Mutations in an antibody Fv directed at an IrrE N-terminal-like domain

The target was an IrrE N-terminal-like domain-containing protein from Bacillales.

Target sequence: MPNEIKVGGMIYSVVEKEAVIIDDDRNHAGKCNYTECQIELLSSLNPLRKEQTFFHELTHAILYEAGYMYDEHDEDLVDRFAIVAHQVFKDNWSNDVAVDVTMTYGGEEVSRKVHVTGSRL

Starting Fv, numbered sequentially along each chain (H: heavy, L: light; target residues carry no prefix): VH: QVQLQQSGAEVKKPGESLKISCKGSGYSFTSYYIGWVRQMPGKGLEWMGIIYPGNSNTRYSPSFQGQVTISADKSISTAYMQWSSLKASDTAMYYCAREIGGYSEESSGSSTGAFGIWGQGTMVTVSS VL: DIQMTQSPSTLSASVGDRVTITCRASQSNFYYFAWYQQKPGKAPKLLIYQAIFLQSGVPSRFSGSESGTEFTLTISSLQPDDFATYYCQQRLFLIYTFGQGTKLEIK

Predicted starting complex, target first:
């Protein structure tokens, strides 16, 4: 899992927690906090479920940053989109392929050859 | 204290209409999915449908699509199920139940897919 | 359509026994699972959500596990209060399916 992800103009931190709480309910699988720009994942999830949960919460963040209010997020749409988005990522970045990546770090462009989960050529 | 209070038992005849209610209290009513579950006498649980009262988004089980209407009135924190024409086979206990994950202006959680809070049930008897 | 097979349909056991109830999904790797307890004349009570997590207020003798399409509810040491009917439930998207139920009876 990344430590942060840029969603439109915002940077969301990605953290794992021993308990993910909404209201007084404990042990949710994940949480997208719009006020703090934070995606929380339950640390005890197995890796595949943790990835699925990450894409679920990322979908909420994308919808929010695209201007949809929290009560406009259709959970059926979120689930379906997140499952397919997860597969798109795995199918296109899950092969053993070295690619050149250019990215900005600390306001500076950095380019390097990396191993990625995906085969976009 | 989080509660779902359902309307009282109903005795009806075939062909009559009926609307039963489920009032939520002790929590933000518009923030959680509410599901409806049927239990026929001596039988198991059957999911009928679900609603998100915040926007009235509704889903039905294929087995119940077109046979019942699920709605909510968020001004009084109440969800409804209604029949336009009851059948004897509609004789059952009907539960409303709330999911344990919720949504707010500050955050949205993953749905857990589980009903953590249940109403006491509404017994509906349809007979001549 | 996703089918759930819950077994056994009836289970006889004594106080202190370890009991296991199984649900098997016919297909799908993208679902949420829960376990419920129901006593005669009462609403169901949530025990386990997301296959393995214990709901608040549920005794620690209850546990859940998953392996592939097989999901189990275990009671490590059966108590008199545990004689009831148990249901598994899955959710895929916003479609929910309950298992047929397991009646746990005193031996």
């Amino acid at each position: 899992m990344p430590n942060e992800i840029k969603v439109g103009g915002m940077i969301y931190s990605v953290v794992e927690k021993e308990a993910v709480i909404i209201d007084d309910d404990r042990n949710h699988a994940g949480k997208c906090n719009y006020t703090e720009c934070q995606i929380e994942l339950l640390s005890s999830l197995n890796p595949l479920r943790k990835e699925q949960t990450f894409f679920h919460e990322l979908t909420h963040a994308i919808l929010y940053e695209a201007g949809y209010m929290y009560d406009e997020h259709d959970e059926d749409l979120v689930d379906r989109f997140a499952i397919v988005a997860h597969q798109v990522f795995k199918d296109n970045w899950s092969n053993d392929v070295a690619v050149d990546v250019t990215m900005t770090y600390g306001g500076e462009e950095v380019s390097r050859k990396v191993h990625v989960t995906g085969s976009r050529l | 204290q989080v509660q779902l209070q359902q309307s009282g038992a109903e005795v009806k005849k075939p062909g009559e209409s009926l609307k039963i209610s489920c009032k939520g209290s002790g929590y933000s009513f518009t923030s959680y999915y509410i599901g409806w579950v049927r239990q026929m006498p001596g039988k198991g649980l059957e999911w009928m449908g679900i609603i998100y009262p915040g926007n009235s988004n509704t889903r039905y089980s294929p087995s119940f699509q077109g046979q019942v209407t699920i709605s909510a009135d968020k001004s009084i924190s109440t969800a409804y199920m209604q029949w336009s024409s009851l059948k004897a086979s509609d004789t059952a206990m009907y539960y409303c139940a709330r999911e344990i994950g919720g949504y707010s202006e500050e955050s949205s959680g993953s749905s857990t897919g589980a009903f953590g809070i249940w109403g006491q049930g509404t017994m509906v008897t349809v007979s001549s | 359509d996703i089918q759930m097979t819950q077994s056994p349909s009836t289970l006889s056991a004594s106080v202190g026994d370890r009991v296991t109830i199984t649900c098997r999904a016919s297909q799908s790797n993208f679902y949420y699972f829960a376990w419920y307890q129901q006593k005669p004349g009462k609403a169901p009570k949530l025990l386990i959500y997301q296959a393995i997590f214990l709901q608040s207020g549920v005794p620690s003798r209850f546990s859940g596990s998953e392996s592939g399409t097989e999901f189990t509810l275990t009671i490590s040491s059966l108590q008199p209060d545990d004689f009831a009917t148990y249901y598994c439930q899955q959710r895929l998207f916003l479609i929910y399916t309950f298992g047929q139920g397991t009646k746990l009876e005193i031996k």

All structures and effects were computed, not measured, with each outcome coming from a comparison of predicted interfaces.

1. Assessment of H:S104->P/L:L94->Y placed its predicted binding below that of the incumbent, the starting Fv. In CDR-H3, proline traded the serine's glancing contact with Y34 and Y70 for packing on I22 and D23. The CDR-L3 tyrosine added E75 to the leucine's contact with D76. Elsewhere, L:Y49 left N27 and L:F93 left D79, losses that may have outweighed the gains.

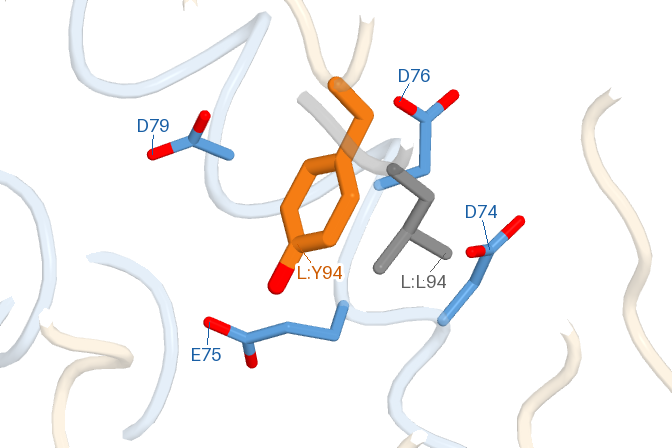
L:L94->Y is shown with D74, E75, D76 and D79, with the old side chain gray, the new one orange and target residues blue. These views use one predicted model apiece and draw its polar contacts as dashes; the text follows the consensus of the predictions, so the two can differ.

2. The short verdict on L:Q50->Y was that predicted binding stayed about the same. The CDR-L2 glutamine had only grazed A29, whereas tyrosine packed on H28 and A29 and hydrogen-bonded to the A29 backbone. These additions brought no evident benefit, and the incumbent stayed.

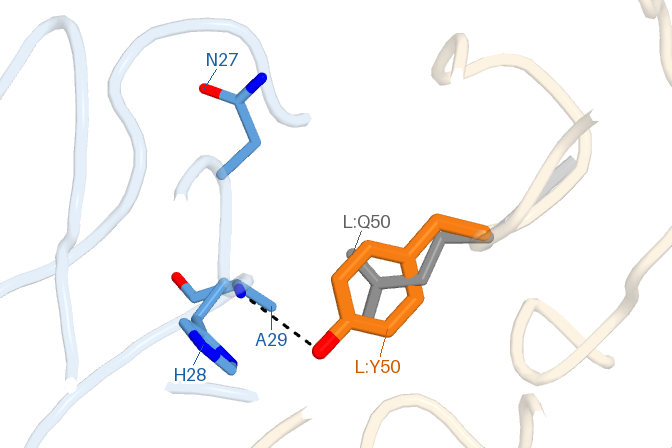
L:Q50->Y is shown with N27, H28 and A29.

3. Given H:S108->L/L:Y31->E, binding was expected to diminish. H:S108 in CDR-H3 had paired backbones with the strand residue C32, hydrogen-bonded to Y34 and packed on Y34 and H60. L:Y31 in CDR-L1 had bonded through its backbone to R49. The candidate yielded no reliable pose, so neither replacement's contacts could be judged.

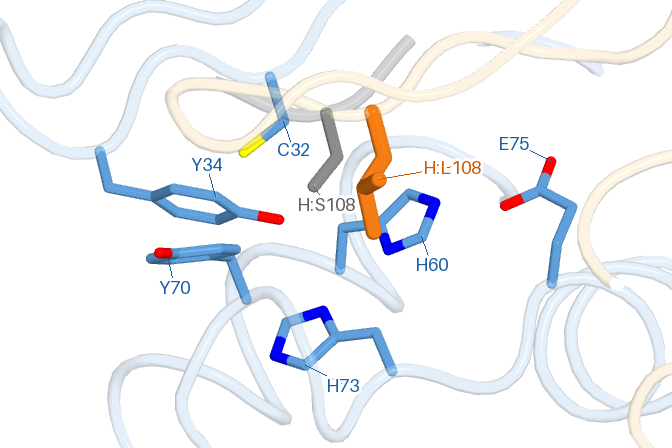
H:S108->L is shown with C32, Y34, H60, Y70, H73 and E75.

4. Next came H:I100->S/L:F53->Y/L:F93->Y, which was predicted to help binding and became the incumbent. In CDR-H3, an isoleucine that scarcely reached D25 and H28 gave way to a serine whose backbone bonded to H28. L:Y53 in CDR-L2 kept the packing on L45, added S44 and hydrogen-bonded to its backbone. L:Y93 in CDR-L3 lay on the helical residues D79, R80 and I83, as phenylalanine had. Elsewhere, H:T112 replaced L:Y49 against N27, L:Q50 bonded to R49, and the L:L94 backbone bonded to D76. The added polar contacts plausibly helped, but no single mutation could be credited.

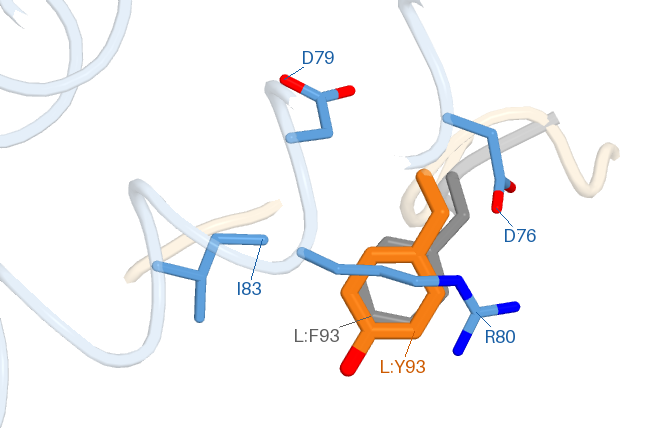
L:F93->Y is shown with D76, D79, R80 and I83.

5. H:S110->Y, compared with the incumbent, produced far tighter predicted binding and was carried forward. This CDR-H3 position kept its backbone pairing with the strand at A29 and G30 and its packing on G30 and H56. Tyrosine gave up a backbone bond to E57 but also packed on T53 and D79 and hydrogen-bonded to D79. The ring probably filled space between strand and helices that serine left empty, with its hydroxyl suited to the carboxylate beyond. Among other shifts, H:S100 gained a bond to N27 and H:R98 lost its salt bridge to D25.

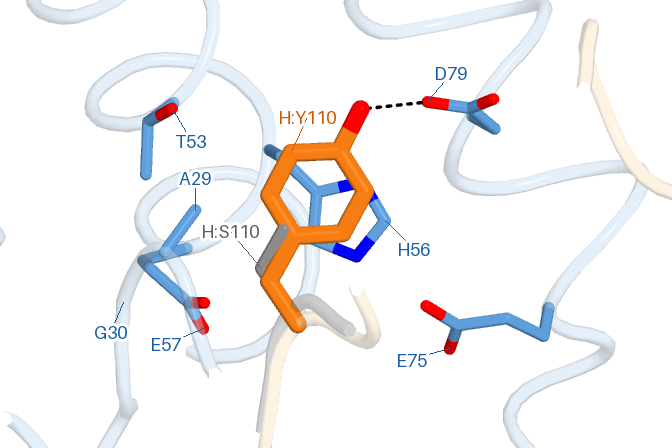
H:S110->Y is shown with A29, G30, T53, H56, E57, E75 and D79.

6. The Fv bearing H:Y103->A/H:S108->K/H:Y110->F was predicted to hold the target less well than the incumbent. Within CDR-H3, alanine forfeited the packing of H:Y103 on E75. Lysine formed a salt bridge to E75 but lost the serine's contacts with Y34. Phenylalanine still lay on T53 and H56, but lacked the hydroxyl to bond with D79 and no longer packed on it or G30. The new salt bridge apparently could not offset these combined losses.

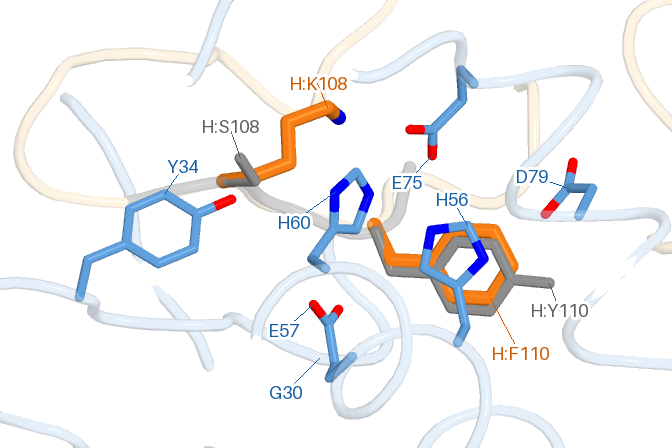
H:Y110->F and H:S108->K are shown with G30, Y34, H56, E57, H60, E75 and D79.

7. Evaluation of H:Y33->H/L:Y31->W/L:Y93->R put its predicted binding far below the incumbent's. In CDR-H1, H:Y33 had packed on E75 and bonded to its backbone, whereas histidine made no lasting contact. Tryptophan turned a faint touch on R49 into packing on R49 and Q52. Arginine abandoned the contacts of L:Y93 with D79, R80 and I83 and brought a positive charge near R80, while H:R59 lost its salt bridge to D76. Repulsion and lost aromatic packing were both plausible causes.

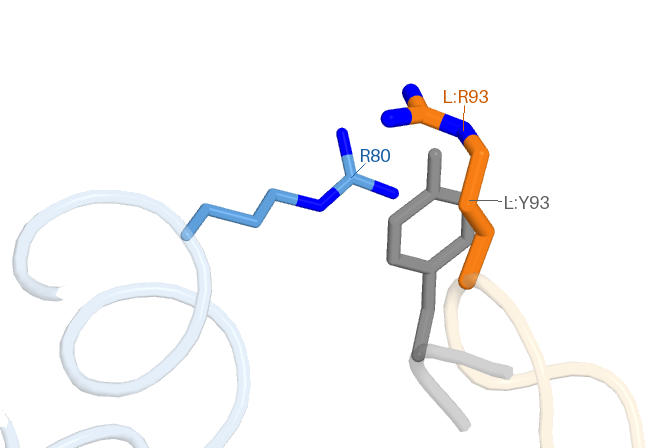
L:Y93->R is shown with R80, with the old binder laid onto the new pose.

8. For H:N57->Y, the forecast in brief was much weaker binding. The CDR-H2 asparagine had hydrogen-bonded to the loop residue D74, but tyrosine merely brushed D74 and D76. H:R59 also stopped packing on D76, and H:S100 lost its bonds to N27 and H28. A compact amide donor seemed to suit this acidic patch better than a bulky ring.

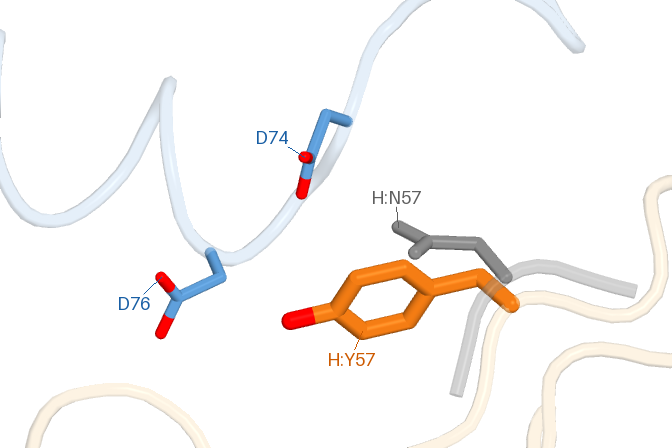
H:N57->Y is shown with D74 and D76.

9. With H:N57->D/H:Y110->A/H:T112->V, the model expected greatly diminished binding. Aspartate replaced the hydrogen bond to D74 with a nearby like charge. Alanine preserved the backbone pairing with A29 and G30 and recovered the bond to E57, but could not reach T53 or D79. Valine, also in CDR-H3, added packing on A29 and lost the threonine's hydrogen bond to N27. Charge repulsion and the missing ring were likely contributors, though neither was isolated.

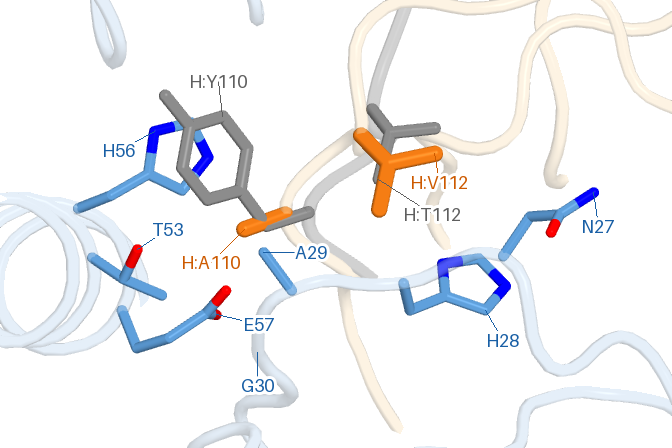
H:Y110->A and H:T112->V are shown with N27, H28, A29, G30, T53, H56 and E57.

10. The combination H:E106->Q/H:S108->D/H:T112->S was predicted to hurt binding severely. The original CDR-H3 residues had respectively paired backbones with Y34, fitted against C32, Y34 and H60, and engaged N27 and H28. No trustworthy pose emerged, leaving the cause unresolved, although the other candidate without a pose had also replaced H:S108.

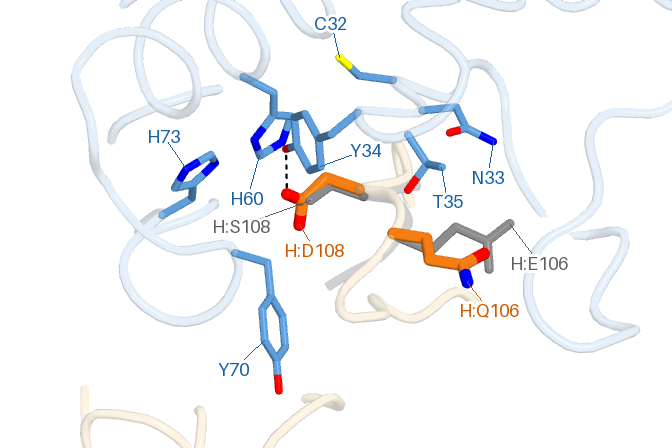
H:S108->D and H:E106->Q are shown with C32, N33, Y34, T35, H60, Y70 and H73.

11. H:S108->N, set against the incumbent, gave far looser predicted binding. Asparagine retained the serine's contacts, bonded to H73 and the Y70 backbone, and packed on Y70. Farther away, H:S100 lost its bonds to N27 and H28, and H:Y32 its bond to D23. The local contacts did not explain the decline. A larger side chain may have displaced the loop, consistent with the setbacks in candidates carrying leucine, lysine or aspartate here.

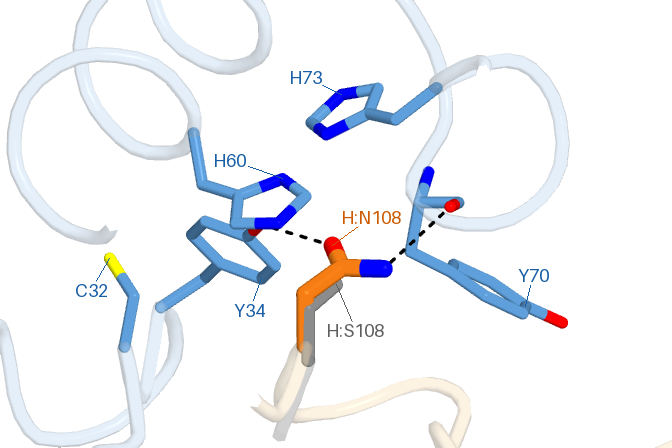
H:S108->N is shown with C32, Y34, H60, Y70 and H73.

12. The Fv carrying L:F30->H was expected to bind about as well as the incumbent, which was retained. In that incumbent, the CDR-L1 phenylalanine made only a marginal contact with R49. Histidine hydrogen-bonded to the helical Q52, but H:S100 lost its backbone bond to H28 and L:Y49 left R26. Gain and loss may have cancelled.

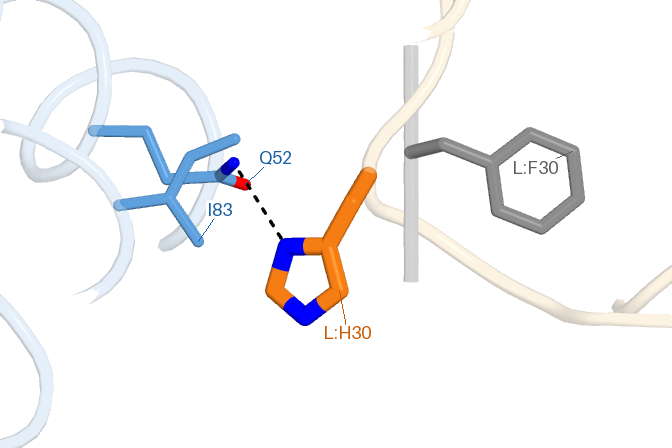
L:F30->H is shown with Q52 and I83.

13. Modelling of H:S107->W placed its binding far below the incumbent's. This CDR-H3 serine had packed on the strand residues K31 and N33. Tryptophan kept K31 but exchanged N33 for I22, and H:Y103 gained a bond to the H73 backbone. So modest a change in contacts did not account for the drop; the indole may have been too bulky to sit well against the strand.

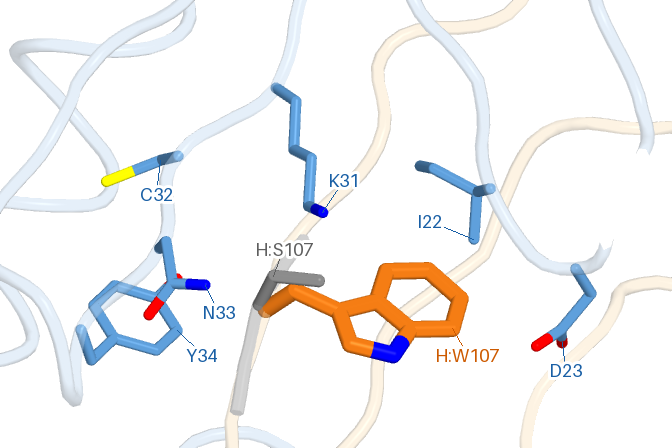
H:S107->W is shown with I22, D23, K31, C32, N33 and Y34.

14. In short, H:T112->F/L:Y32->F was predicted to bind better, and it became the incumbent. Threonine had hydrogen-bonded to N27 and packed on N27 and H28. H:F112 paired backbones with N27 and extended the packing to A29, L42 and L45, a nonpolar patch well suited to a phenyl ring. In CDR-L1, L:F32 gave up the tyrosine's packing on A29 and bond to T53, and rested on R49. Burial of the leucines was a plausible source of the gain, but the mutations were not tested separately.

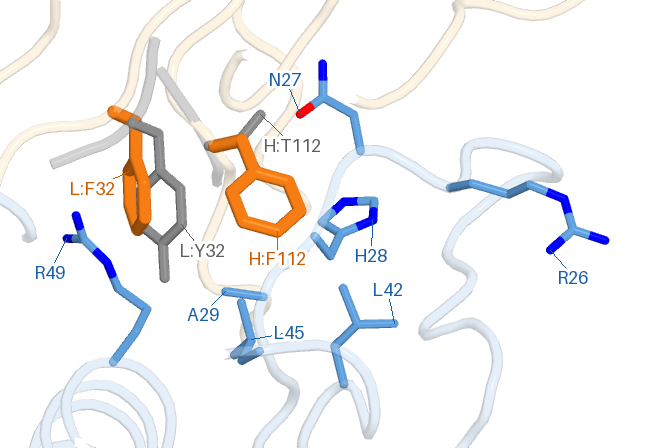
H:T112->F and L:Y32->F are shown with R26, N27, H28, A29, L42, L45 and R49.

The best design combined H:I100->S/H:S110->Y/H:T112->F with L:Y32->F/L:F53->Y/L:F93->Y. Its interface was modelled with confidence, and its predicted binding far exceeded that of the starting Fv.

Final sequence: VH: QVQLQQSGAEVKKPGESLKISCKGSGYSFTSYYIGWVRQMPGKGLEWMGIIYPGNSNTRYSPSFQGQVTISADKSISTAYMQWSSLKASDTAMYYCARESGGYSEESSGYSFGAFGIWGQGTMVTVSS VL: DIQMTQSPSTLSASVGDRVTITCRASQSNFYFFAWYQQKPGKAPKLLIYQAIYLQSGVPSRFSGSESGTEFTLTISSLQPDDFATYYCQQRLYLIYTFGQGTKLEIK

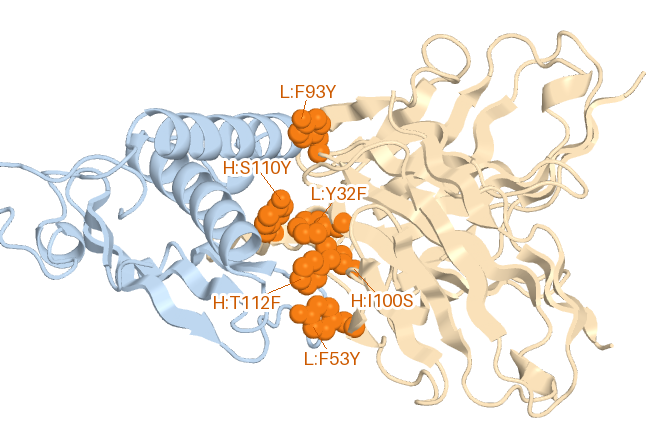
The whole final complex is shown with the target pale blue, the binder pale orange and side chains that differ from the start as orange spheres.

The predictions favored a CDR-H3 whose backbone paired with the target from N27 to Y34, with side chains sized to each site. The clearest preference was for tyrosine at H:110, packing on T53 and H56 and bonding to D79, together with small serines at H:107 and H:108. Serine at H:100, phenylalanine at H:112 against L42 and L45, and the light-chain changes were supported only in combination.

Around the acidic stretch from D74 to D76, the favored designs kept a neutral donor at H:57, arginine at H:59 and tyrosines at H:33 and H:103, while an aromatic ring at L:93 covered D79, R80 and I83. The predictions argued against added bulk at H:57, H:107 and H:108 and, less directly, against like charges beside D74 or R80. Extra contacts alone, as at L:30 and L:50, were not enough to improve predicted binding.